Designing a minibinder for RWD domain-containing protein 2B

The target is RWD domain-containing protein 2B from Auxenochlorella protothecoides.

Target sequence: MCCRLFWFHHIKSLTKRKVIVQEAKNLEVYPLRIGGFSKPGFPGVIVAEGSLAALEGYTATLRALRWSAMAVRGEEAGGLTRRLPLPLREVAGEGMGELASLCRGAGVEALFLSALKLPTV

Starting binder sequence: NELSKELSKYSPKQAMKLVRAVMRLAKKAAKNILSFSVRTFEELVEISRQTKKVSKSKKVRKAAKKAEKMAKKLLKKSKKLRSQ

Structure prediction before any mutation:
Amino acid sequence: MCCRLFWFHHIKSLTKRKVIVQEAKNLEVYPLRIGGFSKPGFPGVIVAEGSLAALEGYTATLRALRWSAMAVRGEEAGGLTRRLPLPLREVAGEGMGELASLCRGAGVEALFLSALKLPTV
Amino acid sequence: NELSKELSKYSPKQAMKLVRAVMRLAKKAAKNILSFSVRTFEELVEISRQTKKVSKSKKVRKAAKKAEKMAKKLLKKSKKLRSQ
Repeated sequence: MCCRLFWFHHIKSLTKRKVIVQEAKNLEVYPLRIGGFSKPGFPGVIVAEGSLAALEGYTATLRALRWSAMAVRGEEAGGLTRRLPLPLREVAGEGMGELASLCRGAGVEALFLSALKLPTV
Repeated sequence: NELSKELSKYSPKQAMKLVRAVMRLAKKAAKNILSFSVRTFEELVEISRQTKKVSKSKKVRKAAKKAEKMAKKLLKKSKKLRSQ
């Protein structure tokens, strides 16, 4: 089980927001399953969890879209158990606080903070 | 083997959905092999092989054999390209 954090300058396009969710649903079968959260707005952030094969395919689909900027800012390999909900869903709102709270509750706060270069306090 | 144990519980519909997802990933990787890790191709081969091994559906086994063949071809090509 692997986890990736994607950073985007922004995520605003409804078409792109649909791709983010739909591509995770297209892989919604064990052992591929993609779970996690997507935060639209400025910045855009996706925290995705799944098999390495599924995540690399997911990453390739996202990179094929046109973005102002996109980067994989953090990764955790070899996770023991699934921590992020299935399927990947878009969070309500564009606030980083809600995403941070969800990541803390799921046990991926360290990845979230380090990948986004946020203080640990 | 935890993969084969879980896959043996699959209905033919679930197993076919999995094989189709493997084929989708393999076809995507074929467009840009070096953007995918060797480990990804190893995972696709293993998923396909185990699905073929445990499925009671002839249709699923045939589709899984095709997926395994494609994933193995990509795995071999990936290793060759990286060794250059």

All structures and binding effects here are computed rather than measured, so they could be mistaken.

What's the binder replacement R24I likely to do to binding? Likely diminish it. R24, on the binder's second helix, forms a salt bridge with target E23. Isoleucine has no charge to offer and finds no lasting partner, while binder L25 and K28 also give up some contacts. The charge pair probably helps seat this helix. The starting design remains the running best.

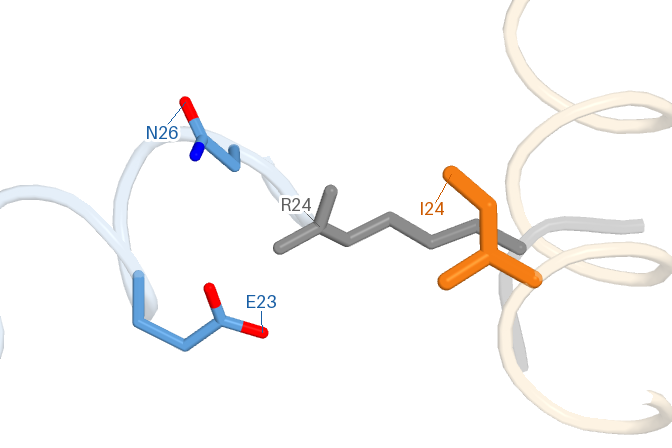
R24I beside target E23 and N26, with the old side chain gray, the new one orange and target residues blue. Dashes in these pictures mark polar contacts in a single prediction; the text counts only contacts that most of the models share.

Would you expect E43L/I47E to loosen this binder's hold on the target? Yes, the predicted hold loosens greatly. On the binder's third helix, E43 hydrogen-bonds to the backbone of target A53, and I47 rests against target P31. The mutant cannot be placed reliably and is dropped. A leucine side chain cannot hydrogen-bond, and glutamate is a poor match for a nonpolar proline ring, so either replacement could be responsible.

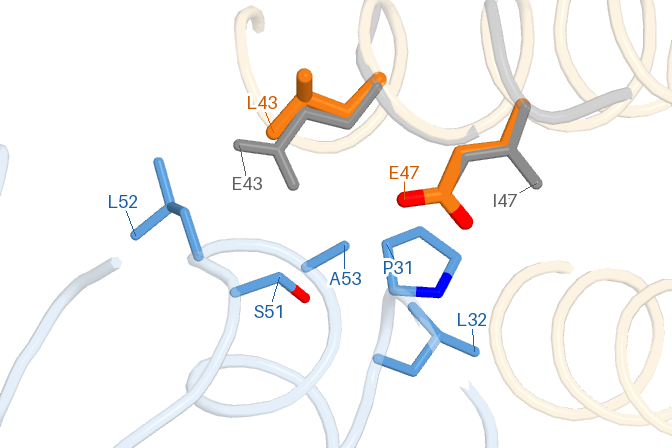
E43L/I47E laid onto the earlier pose, near target P31, L32, S51, L52 and A53.

What does E2Y do to the predicted strength of the complex? It weakens it. E2, on the binder's first helix, only grazes target Y30, and the tyrosine makes no persistent contact. The contacts don't explain this loss, and E2 stays.

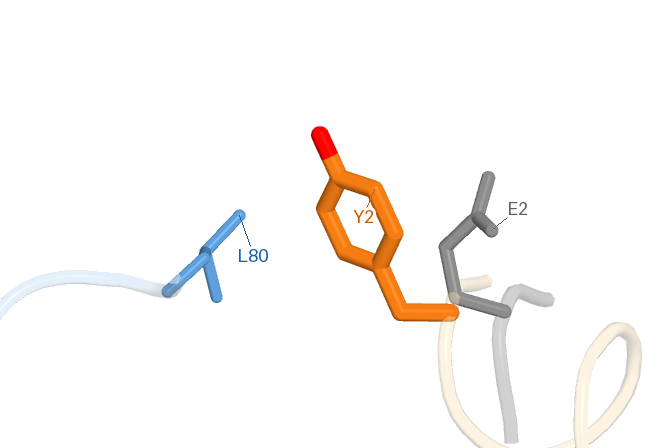
E2Y shown with target L80.

Does L44V weaken binding? Yes, it is predicted to. L44, on the binder's third helix, sits against target A53, which the shorter valine no longer reaches. Binder L25 also parts from target L27 and L32. Leucine's length seems necessary to meet so small a partner as alanine, and the starting design is still the running best.

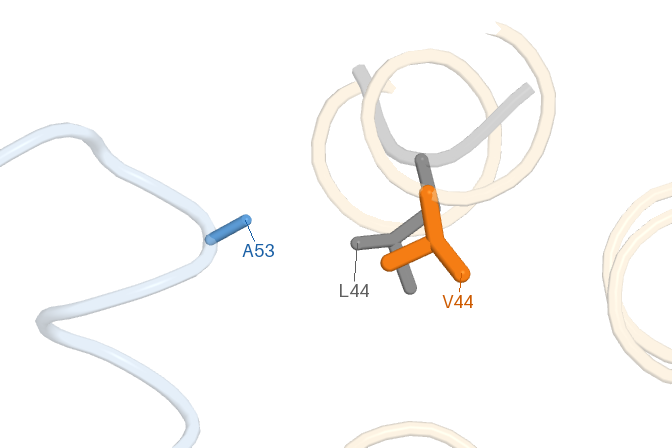
L44V beside target A53.

What's Y10M likely to do to binding? Likely enhance it. Y10, in the loop after the binder's first helix, lies against target V29 and Y30 and hydrogen-bonds to the latter's backbone. Methionine merely brushes these residues, so the contacts don't account for the gain. The Y10M mutant becomes the running best.

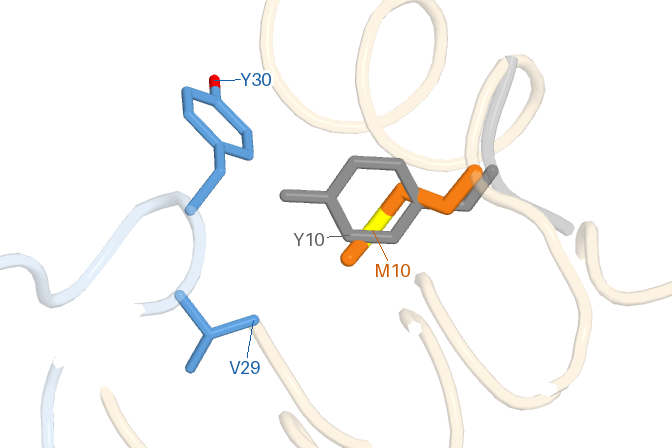
Y10M beside target V29 and Y30.

Would you expect R24E/E43K to loosen the hold? Yes, it is predicted to loosen sharply. In the running best, R24 pairs with target E23 and touches N26, while binder E43 hydrogen-bonds to target S51 and the A53 backbone. With both charges reversed, no dependable bound arrangement emerges. Glutamate at 24 may repel target E23, though its effect can't be separated from the lysine's. Neither is kept.

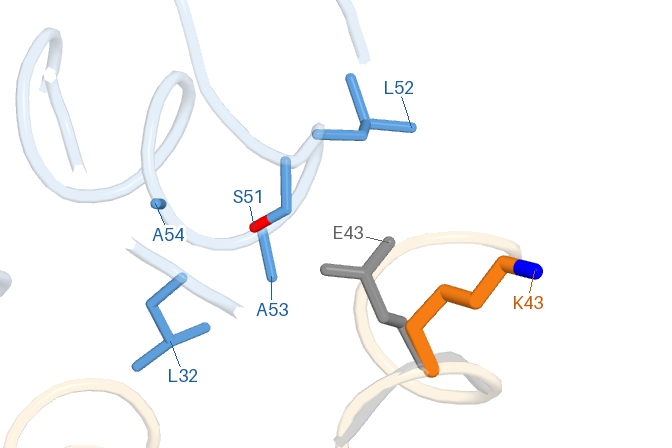
E43K laid onto the earlier pose, near target L32 and S51 through A54.

What does F36N/R39L do to the strength of the complex? It weakens it greatly, by prediction. F36, in the loop before the binder's third helix, covers target E56, G57 and A60, and binder R39 leans on target L52. The small, polar asparagine leaves its patch, and the leucine hardly reaches L52. Binder S37 also loses its hydrogen bonds to target E56, and binder R24 its salt bridge. The ring may brace the loop, but this mutant doesn't isolate it, and the running best stands.

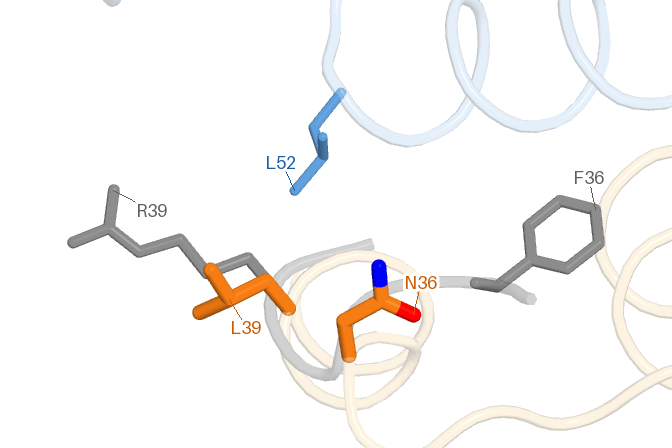
F36N/R39L near target L52, with the old binder laid onto the new pose.

Does L18I weaken binding? No, predicted binding looks about the same. L18, on the binder's second helix, nestles among target V29, P31 and L32. Isoleucine keeps V29 and trades the others for Y30. This nonpolar loop apparently accepts either shape at this size, but with nothing gained, L18 stays.

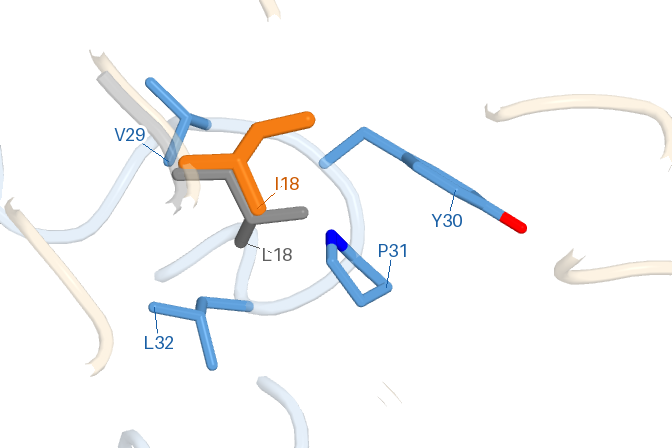
L18I beside target V29, Y30, P31 and L32.

What's K28R likely to do to binding? Likely diminish it. K28, on the binder's second helix, forms a salt bridge with target E23, hydrogen-bonds to T61 and lies along G57 and A60. Arginine keeps the polar links and bonds to the G57 backbone, but gives up the close fit against G57 and A60. Meanwhile binder R24 loses its own bridge to target E23, suggesting that the arginines compete for it. The replacement is not carried forward.

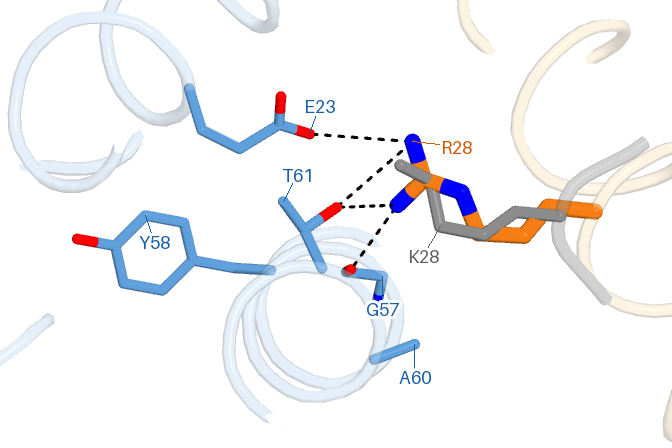
K28R among target E23, G57, Y58, A60 and T61.

Would you expect L18F to loosen the binder's hold? Yes, the modelled hold is much looser. Phenylalanine meets the same target V29, P31 and L32 as leucine. Farther off, however, binder R24 loses its salt bridge and binder E43 no longer sits snugly against target A53. The bulkier ring may shift the whole binder, so keeping local partners is no guarantee of a good fit. L18 stays.

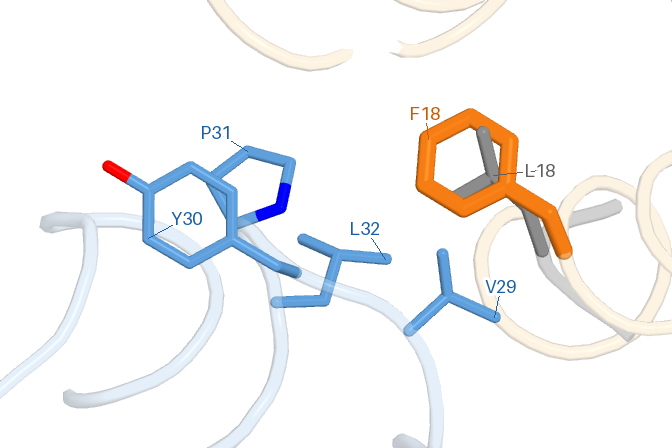
L18F beside target V29, Y30, P31 and L32.

What does R39V/E43R do to the computed strength of the complex? It weakens it. Binder R39 and E43 normally face target S51 through A53, but this mutant sits differently, with V39 against target A60, T61 and A64, and R43 against target G57. The original pair may help position the third helix, though their separate roles are unclear. The running best is unchanged.

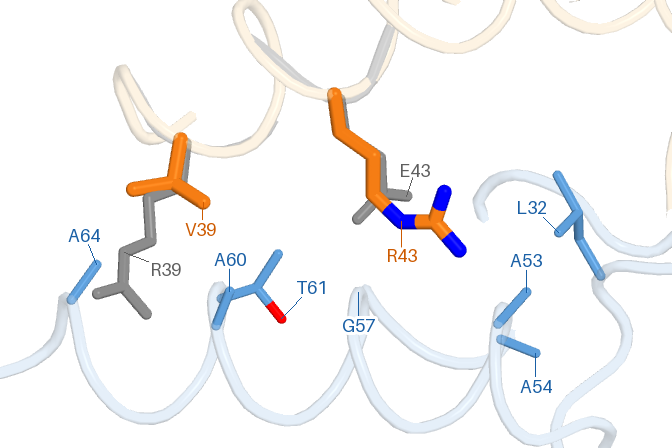
R39V/E43R near target A53, G57, A60, T61 and A64, with the old binder laid onto the new pose.

Does L25Y weaken binding? Yes, and the predicted loss is large. L25, on the binder's second helix, makes nonpolar contact with target L27 and L32. Tyrosine keeps L27, exchanges L32 for G57 and hydrogen-bonds to target E23. Binder K28 loses its bridge to that glutamate, and binder L44 leaves target A53. The new bond seems poor payment for fitting a large ring into a leucine's space, and L25 is retained.

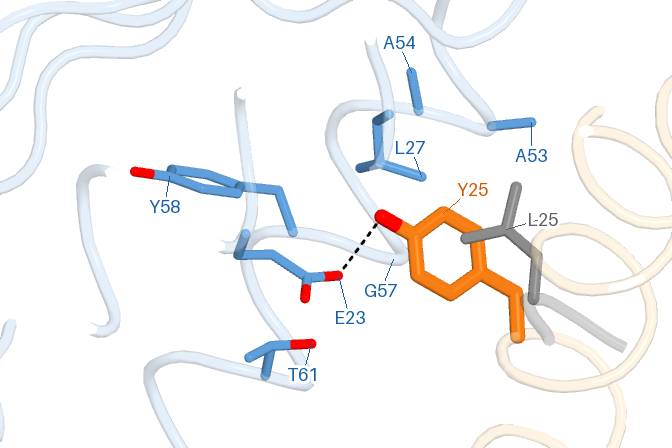
L25Y among target residues including E23, L27, A53 and G57.

What's F36I likely to do to binding? Likely diminish it greatly. Where the binder's phenylalanine spans target E56, G57 and A60, isoleucine reaches only E56. Binder S37 again loses its hydrogen bonds to that glutamate, and binder R39 leaves target L52. Being nonpolar appears insufficient here: a broad ring probably suits the shallow surface that glycine and alanine leave on the target helix. F36 stays.

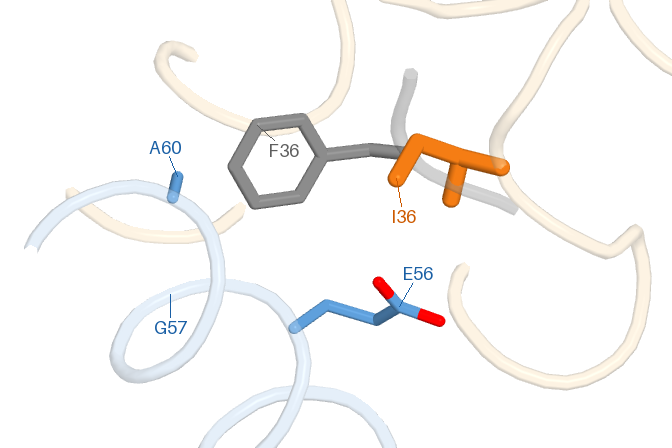
F36I beside target E56, G57 and A60.

Would you expect K28I/T40S to loosen the hold? No, it is predicted to tighten it. Isoleucine gives up the lysine's salt bridge and hydrogen bond, only skimming target E23, G57, A60 and T61. On the binder's third helix, S40 keeps threonine's contact with target A53 and hydrogen bond to E56, and adds a bond to the A53 backbone. Binder L25 now reaches target A53 and A54, and binder E43 bonds to the target L52 backbone, although binder F36 and R39 let go of target A60 and L52, respectively. The binder may be settling closer around target A53, but neither replacement can take the credit alone. Both join Y10M in the running best.

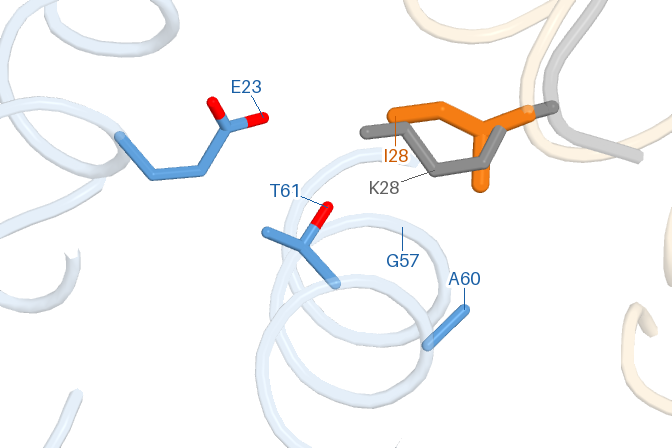
K28I beside target E23, G57, A60 and T61.

What does M10V do to the predicted strength of the complex? Nothing notable. In the running best, loop residue M10 now rests on target Y30. Valine has no stable contact, and binder L25 slips off target A53, yet these contacts seem dispensable. M10 is kept.

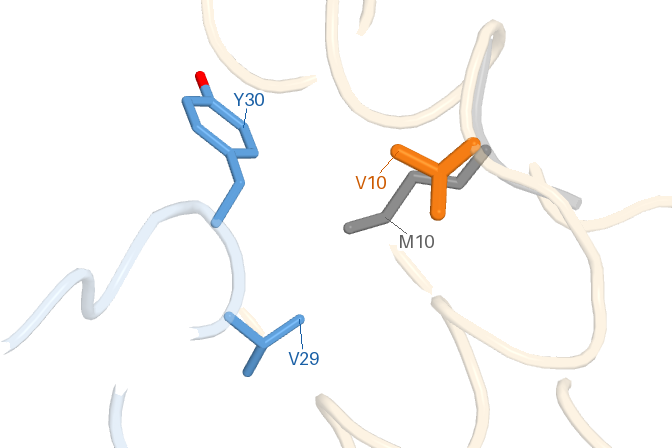
M10V beside target V29 and Y30.

Does L25A/F36I weaken binding? Yes, severely, according to the prediction. Binder L25 by now touches target L27, L32, A53 and A54, while binder F36 lies over target E56 and G57. The mutant has no trustworthy placement and is discarded. Alanine probably leaves a hollow, but F36I was already very damaging alone, so the share due to L25A is unknown.

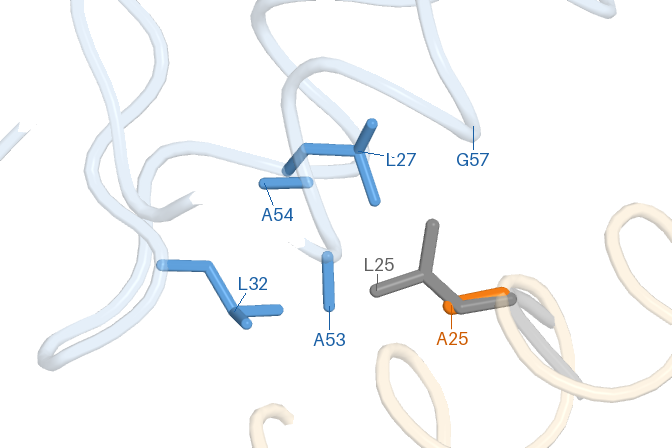
L25A laid onto the earlier pose, near target L27, L32, A53, A54 and G57.

The best design overall carries Y10M/K28I/T40S and is predicted to bind far better than the start, with a confidently modelled interface.

Final binder sequence: NELSKELSKMSPKQAMKLVRAVMRLAKIAAKNILSFSVRSFEELVEISRQTKKVSKSKKVRKAAKKAEKMAKKLLKKSKKLRSQ

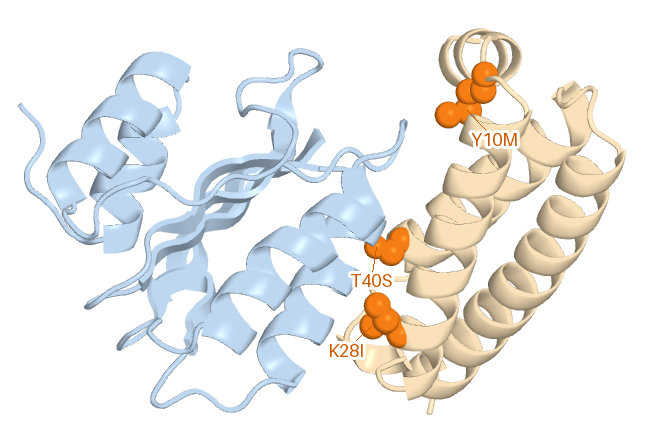
The whole final complex, with the target pale blue, the binder pale orange and the side chains changed by Y10M/K28I/T40S as orange spheres.

So what does this target want from a binder? The predictions favor nonpolar side chains of well-matched size: leucine or isoleucine at binder position 18 for the target loop from V29 to L32, leucine at 25 for target L27 and L32, leucine at 44 for target A53, and phenylalanine at 36 over target E56 and G57. Around these, they favor arginine at 24 to pair with target E23. The best design also keeps binder I47 on target P31, with hydrogen bonds from binder S37, S40 and E43 to the target stretch from S51 to E56, though none of these residues is tested alone.

At binder position 10, the predictions prefer methionine to tyrosine, with valine about as good as methionine, and they favor I28 and S40 as a pair. They disfavor aromatic rings at 18 or 25, losing the ring at 36, valine at 44, arginine at 28, tyrosine at 2, and every paired replacement tried that removes E43. Above all, they favor preserving the fit across the interface over adding a contact at any one position.